# Refining a minibinder against a cofilin-2-like protein

The target is a cofilin-2-like protein from Cypriniformes.

Target sequence: MASGVAISDEVVYHYNAIRVRQTGTEVGQRFKLVVMCLSKDQKSIVVDVENCLKVKDVGNSDVLKQILSKLPTNECRYALYDCSYASMESVKEDLVFILSAPENASLKSRMVYASSKAGLKAKMPGLKFEWQINEPADREASCLVEKLGGKVMVKSLEGIRVDQ

Starting binder: QSPEQDREEIALYERFIRGNEEVLAANQRAYRDRYARGPGSPDSQDFLRRAGATIQDYQDLIAYFYAHIRVRRRRLAQ

Co-folded model of the target and the binder:
Amino acid sequence: MASGVAISDEVVYHYNAIRVRQTGTEVGQRFKLVVMCLSKDQKSIVVDVENCLKVKDVGNSDVLKQILSKLPTNECRYALYDCSYASMESVKEDLVFILSAPENASLKSRMVYASSKAGLKAKMPGLKFEWQINEPADREASCLVEKLGGKVMVKSLEGIRVDQ
Amino acid sequence: QSPEQDREEIALYERFIRGNEEVLAANQRAYRDRYARGPGSPDSQDFLRRAGATIQDYQDLIAYFYAHIRVRRRRLAQ
Repeated sequence: MASGVAISDEVVYHYNAIRVRQTGTEVGQRFKLVVMCLSKDQKSIVVDVENCLKVKDVGNSDVLKQILSKLPTNECRYALYDCSYASMESVKEDLVFILSAPENASLKSRMVYASSKAGLKAKMPGLKFEWQINEPADREASCLVEKLGGKVMVKSLEGIRVDQ
Repeated sequence: QSPEQDREEIALYERFIRGNEEVLAANQRAYRDRYARGPGSPDSQDFLRRAGATIQDYQDLIAYFYAHIRVRRRRLAQ
């Protein structure tokens, strides 16, 4: 890790919790969004517990807006988002790893988060999709659709048609 | 942005480049060491694939930092 930033056990625990579908676990108790940030002493990546979302906490309308509301527009965050979408072949749920590093966050913070990303990802084997958010336009649904493989691959995102 | 702010940001980018270059070098060594032990086993193939992606991430980040330095140096030269 370029910055010497450690990754807390809570992060690995939450990664496994959002990744694994446990038989018998109530759907509402599953994580929809896990938010992570640097600790106050900047020595570790920790879970931002108050900004994580479970399925029960997410309403049925404008799901993408709800998950993005947990990512500040002036501070950096990492997140794992359990994205529900329909492809040509099936309805899918896949994890999207997010680095939100807005241009109006401090330069040092943006550099620390960018430098720590690869080490964090190394603790999360099997991630298929990444979504880098730097400016407001990056938050649009069309940008996420492109990260998932584009309109050819994605017919609906969180229950909303995007292939038209 | 003032010339002093540009010089300060260049210095910050340079410090981060040095740190990321050290980690890049360590990952490159780990990659070469595993390759030397036989790249064909399933465990080695998975390790090398993941380590290669990590190396690429650091290379892209360092290049991105250098690009930001160039913009600021060009501005300071005006």

All structures and outcomes here are computed rather than measured, with each change in binding reflecting how a structure prediction model rates the variant's interface.

## 1. Mutant D57E/H68N/V71A

All three replacements lie in the binder's second helix, where D57 forms a salt bridge with the target's K121, while H68 and V71 make no lasting contact. The modelled interface improves, and this mutant becomes the best design so far.

E57 keeps the salt bridge and also rests against the target's A118, though it lies near the like-charged E130. N68 and A71 stay off the target. Glutamate's extra methylene may supply useful reach and packing, but the gain cannot be assigned to any one replacement.

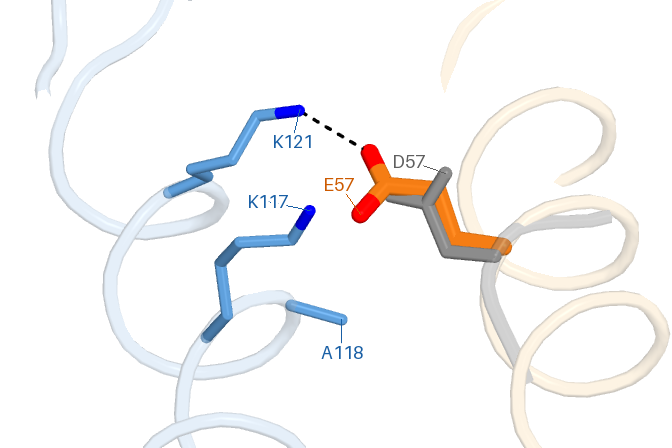
D57E beside the target's K117, A118 and K121, with the old side chain in gray, the new one in orange and target residues in blue. Only one of the repeated predictions is pictured each time, with dashes for its possible hydrogen bonds; only those that persist from model to model count as bonds in the text.

## 2. Mutant F65Y

F65, in the binder's second helix, lies against the target's M111, and tyrosine adds a hydroxyl to its ring. The result is a much poorer predicted binder than the best design so far.

Y65 still touches M111 and hydrogen-bonds to its backbone, while the binder's Y58 gains a hydrogen bond to the backbone of the target's S115. These contacts do not explain the loss. Possibly, shielding a hydroxyl from water costs more than the new bonds repay.

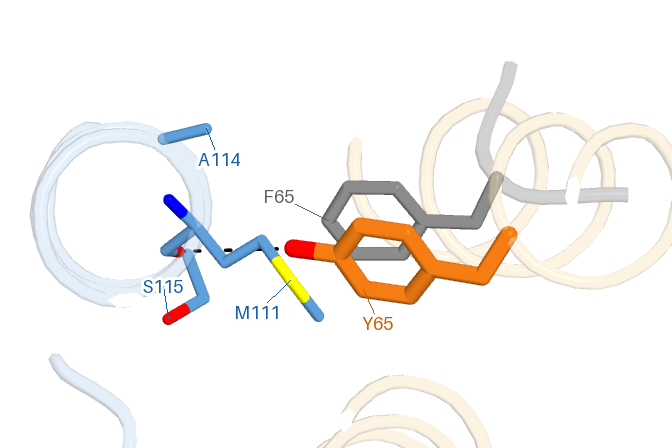
F65Y with the target's M111, A114 and S115.

## 3. Mutant E57G

Glycine removes the side chain with which binder position 57 touches the target's A118 and pairs with K121. The modelled interface deteriorates sharply, and E57 stays.

The model can no longer place the binder reliably, so new contacts cannot be read. Loss of the salt bridge is a likely cause, perhaps compounded by glycine's tendency to loosen helices.

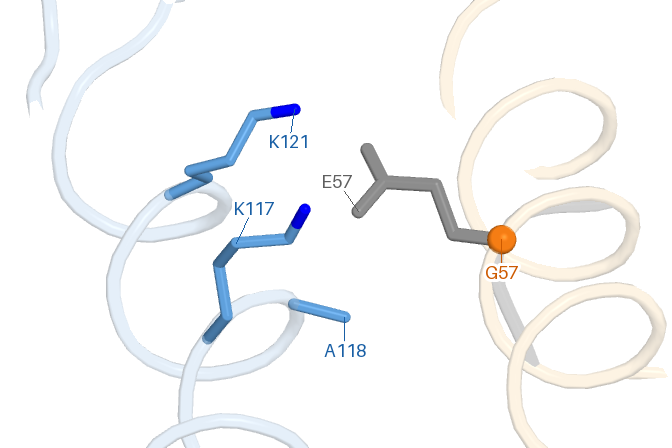
E57G, overlaid on the earlier design's pose, with the target's K117, A118 and K121.

## 4. Mutant L12N/Y13R/E57W

In the binder's first helix, L12 contacts the target's L107, K108 and M111, and Y13 contacts L107 and M111. These become polar residues, while E57, the partner of K121, becomes a bulky aromatic. The predicted effect is strongly negative.

No dependable binding arrangement emerges. The mutant gives up both hydrophobic packing and a charge pair, and either loss could be responsible.

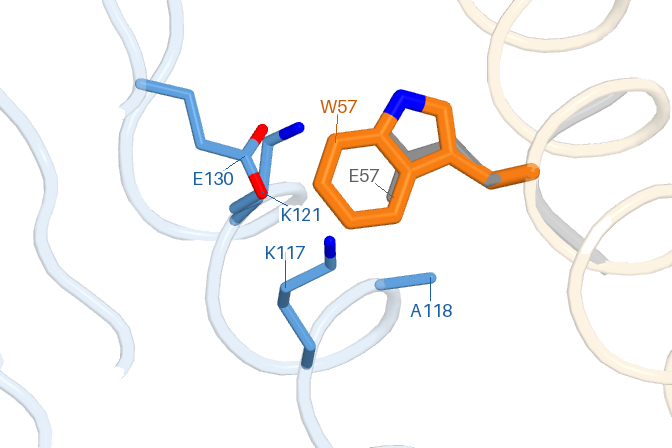
E57W, superimposed on the earlier design's pose, near the target's K117, A118, K121 and E130.

## 5. Mutant L61I

L61, in the binder's second helix, sits against the target's A114 and S115. Isoleucine has the same size but branches closer to the backbone. This mutant is far inferior by the score.

Its position on the target is uncertain. Small target side chains let a helix approach closely, so the fit probably depends on leucine's shape as well as its hydrophobicity. Isoleucine is also somewhat less favorable in a helix.

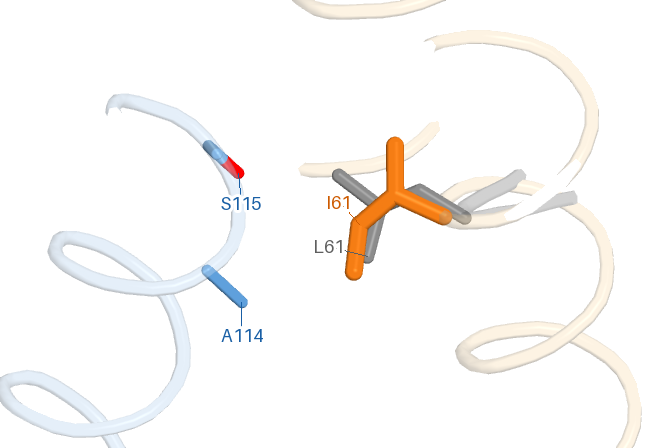
L61I next to the target's A114 and S115.

## 6. Mutant L12I/E57L/Y64R

The binder's L12 touches the target's L107, K108 and M111, E57 pairs with K121, and Y64, in the second helix, only grazes R110. With all three replaced, the modelled interface deteriorates greatly.

The model finds no convincing placement. Altered branching at 12, the missing carboxylate at 57 and a positive charge near the target's R110 are all plausible, unseparated causes.

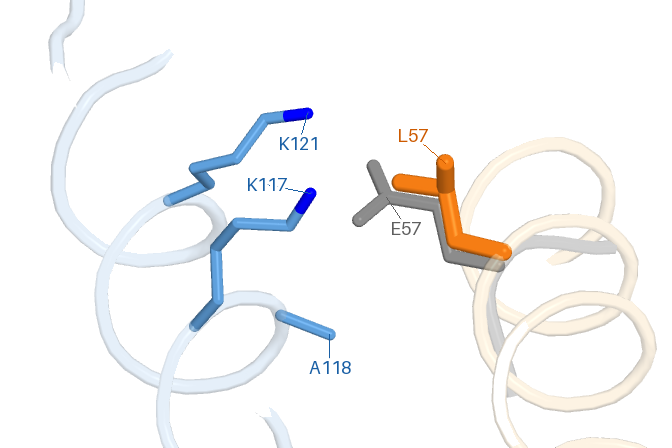
E57L, laid over the earlier design's pose, with the target's K117, A118 and K121.

## 7. Mutant L12F/E57A/Y58S

This mutant enlarges the binder's L12, which faces the target's L107, K108 and M111. It also shortens E57, the partner of K121, and its neighbor Y58, both of which touch A118. It is a far poorer predicted binder.

The complex is too uncertain to show contacts. The smaller residues may leave A118 uncovered and K121 unpaired, and phenylalanine may crowd its site.

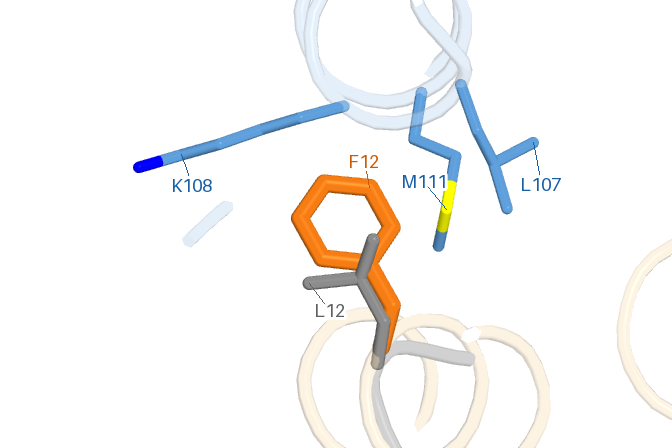
L12F, overlaid on the earlier design's pose, among the target's L107, K108 and M111.

## 8. Mutant E57F

Here the binder's E57 alone, which contacts the target's A118 and K121, gives way to an aromatic ring. The predicted effect is heavily negative.

The binder has no reliable docking position. Since both glycine and phenylalanine fare badly as single replacements, bulk seems to be no substitute for an acid. That reading fits the starting aspartate and the unfavorable combinations containing tryptophan, leucine or alanine here.

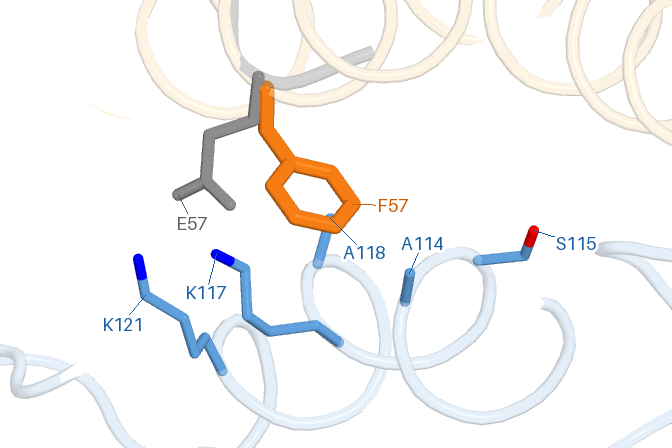
E57F, superimposed on the earlier design's pose, with the target's A114, S115, K117, A118 and K121.

## 9. Mutant L12F/Y13L/F16Y

Three residues on one face of the binder's first helix change together. L12 touches the target's L107, K108 and M111, Y13 touches L107 and M111, and F16 touches M1, M111 and V112. By the score, the mutant is markedly inferior.

The model cannot settle on a binding mode. The new side chains remain largely hydrophobic, which suggests that the cluster around M111 also needs particular shapes, though no single replacement can be blamed.

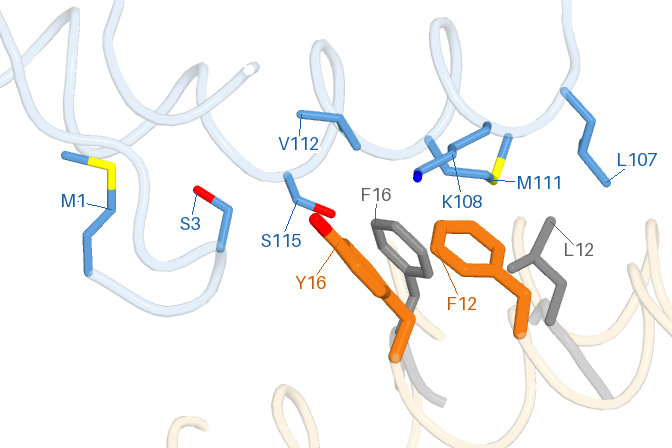
F16Y and L12F with the target's M1, S3, L107, K108, M111, V112 and S115.

## 10. Mutant R15N

R15, in the binder's first helix, only brushes M1 at the target's N-terminus. Asparagine is shorter and uncharged. The modelled interface deteriorates substantially.

N15 has no persistent target contact, and the binder's E57 gains packing against K121. Neither change accounts for so large a drop. Asparagine's low helix propensity might unsettle the segment carrying L12, Y13 and F16.

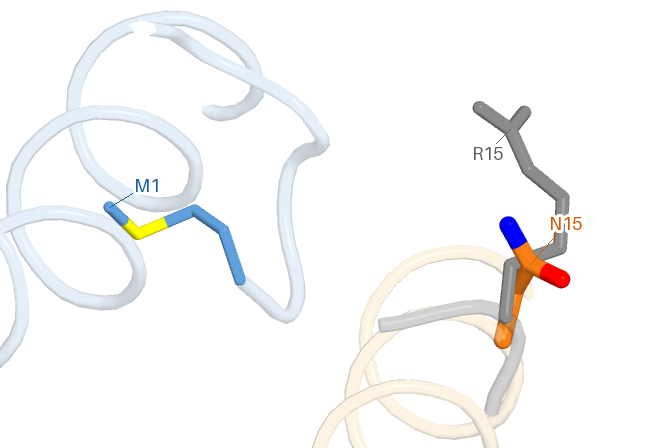
R15N near the target's M1.

## 11. Mutant E9D

E9, early in the binder's first helix, leans on the target's L107. Aspartate keeps the charge on a side chain one methylene shorter. This gives a much poorer predicted binder.

No trustworthy arrangement of the complex remains. Glutamate's nonpolar stem may be needed to reach L107, and aspartate also supports helices less well.

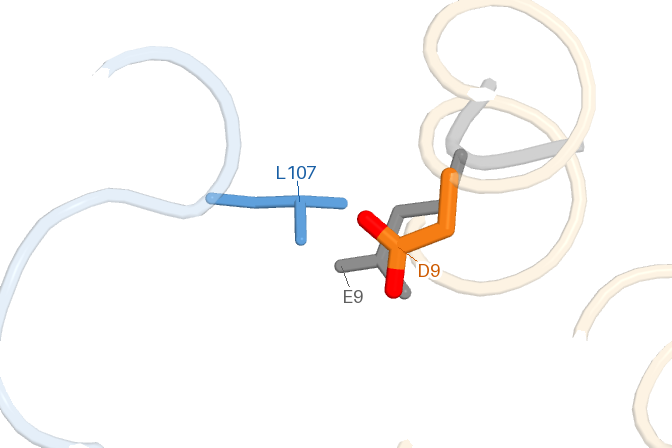
E9D, laid over the earlier design's pose, beside the target's L107.

## 12. Mutant Y13A

Alanine trims the binder's Y13, which covers the target's L107 and M111, to a methyl group. The predicted effect is large and negative.

The binder's placement becomes unreliable. Because alanine suits helices well, the likelier cause is the loss of the ring's broad contact with two hydrophobic target residues.

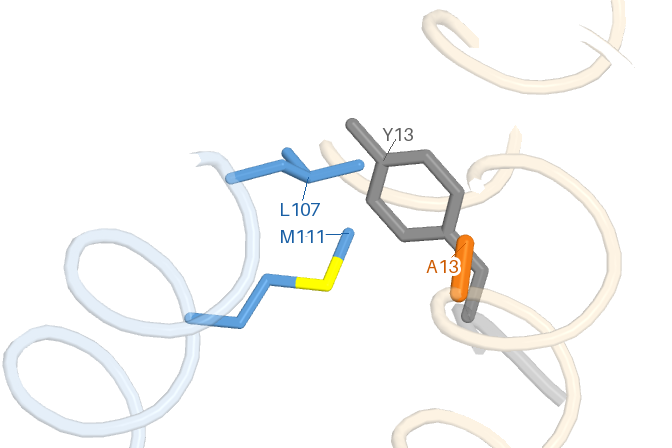
Y13A with the target's L107 and M111.

## 13. Mutant R15E

This replacement reverses the charge of the binder's R15, whose only target contact is a light touch on M1. The modelled interface improves greatly, and the mutant is carried forward as the best design so far.

E15 makes no lasting target contact, so contacts do not explain the gain. Given R15N, simply removing arginine is not enough. Glutamate favors helices more than asparagine does, and its charge may complement the target's lysine-bearing surface, including K108, from a distance.

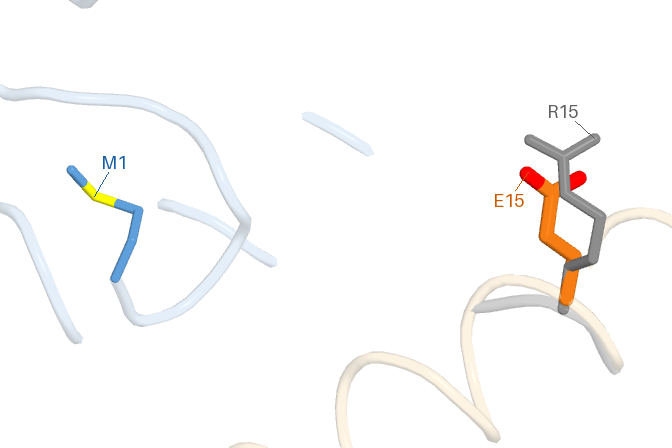
R15E near the target's M1.

## 14. Mutant Q1N/I17V/D46E

The binder's Q1 lies in the N-terminal loop, I17 in the first helix and D46 in the second, and none steadily touches the target. The modelled interface is essentially unchanged from the design carrying R15E, which remains the best design so far.

The new residues also stay clear of the target. Conservative replacements away from the contact surface probably have little to alter.

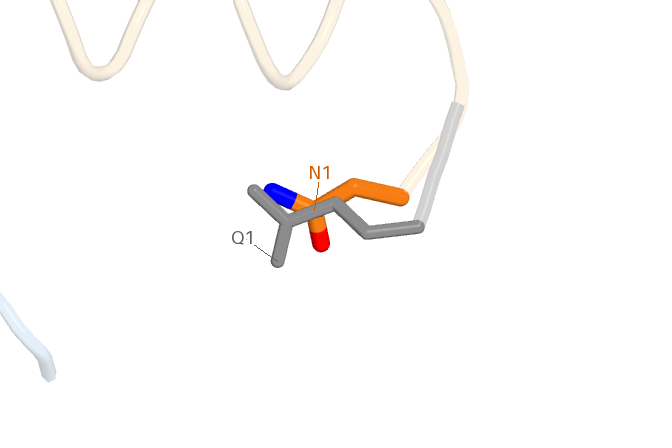
Q1N, with no target residue close enough to draw.

## 15. Mutant Q1N/R29A/D46E

Q1N and D46E now accompany a replacement of R29 in the binder's first helix, and none of the original residues has a lasting target contact. The predicted effect is about neutral, and the replacements are not kept.

The new side chains do not engage the target either. In this combination, at least, making the binder less positive brings no evident benefit.

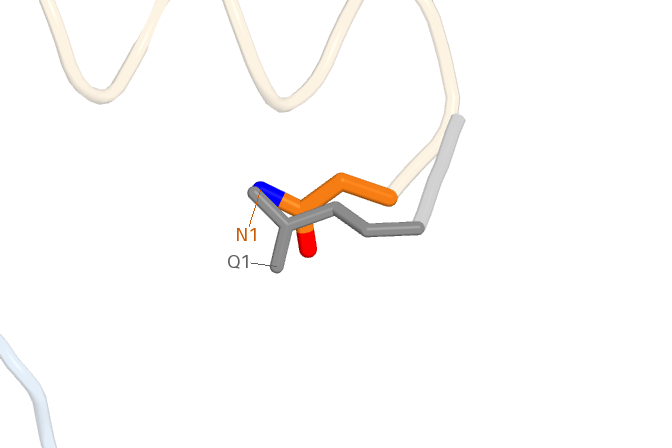
Q1N, with no target residue near enough to be shown.

## 16. Mutant L12D/V23R/Y58L

The binder's L12 contacts the target's L107, K108 and M111. V23, farther along the first helix, touches A2, and Y58 in the second helix touches A118. The mutant is far inferior by the score to the best design so far.

D12 retains only M111, R23 touches S3 instead of A2, and L58 has no steady target contact. Thinner packing from both helices, with a charge placed against a hydrophobic patch, probably underlies the decline, though the individual shares are unknown.

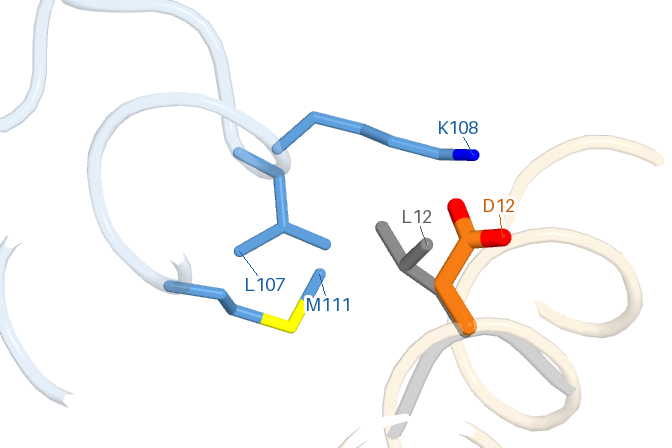
L12D with the target's L107, K108 and M111.

## 17. Mutant Y13V/N20Y/V23Y

Along the binder's first helix, Y13 covers the target's L107 and M111, N20 hydrogen-bonds to S115, and V23 touches A2. Shrinking the first and enlarging the other two yields a much poorer predicted binder.

The model offers no credible placement. Valine may cover too little, in keeping with Y13A, while the two tyrosines may disrupt the hydrogen bond and crowd the target's N-terminus.

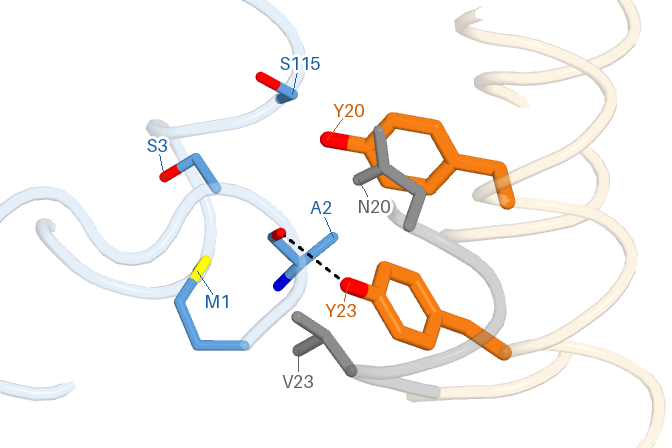
N20Y and V23Y with the target's M1, A2, S3 and S115.

## What this target wants from a binder

The best design overall is mutant 13, carrying R15E/D57E/H68N/V71A. Its interface is modelled with confidence, and it is a far better predicted binder than the starting design.

Final binder: QSPEQDREEIALYEEFIRGNEEVLAANQRAYRDRYARGPGSPDSQDFLRRAGATIQEYQDLIAYFYANIRARRRRLAQ

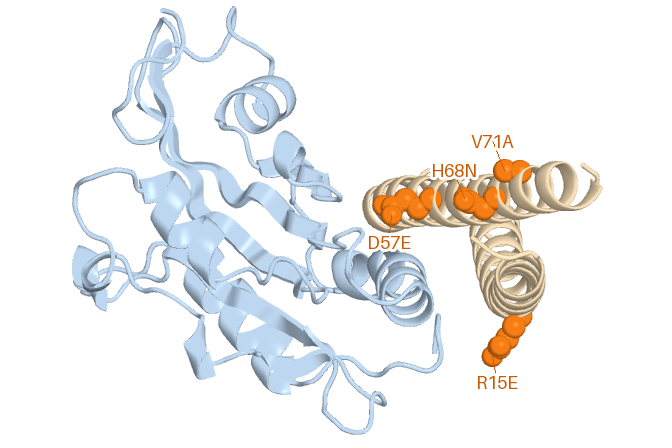
The final complex, with the target in pale blue, the binder in pale orange and side chains that differ from the start as orange spheres.

The predictions favor a closely fitted, largely hydrophobic cluster around the target's M111, made of the binder's L12, Y13, F16 and F65 and extending to the target's L107, K108 and V112. Single replacements support a large side chain at 13, a ring without a hydroxyl at 65, glutamate over aspartate at 9 against L107, and leucine over isoleucine at 61 against A114 and S115.

Around that cluster, they favor an acid at binder position 57 to pair with the target's K121, and glutamate at 15 despite its lack of direct contact. The binder's N20 hydrogen-bonds to S115, V23 touches A2 and Y58 covers A118. These three, like L12 and F16, are reasonable to keep, though they were only replaced in combinations.

The predictions argue against removing the acid at 57, putting asparagine at 15, and shrinking or reshaping the packing residues, even conservatively. Extra hydrogen bonds do not guarantee a better modelled interface, and the replacements tried at binder positions 1, 17, 29 and 46 make little predicted difference.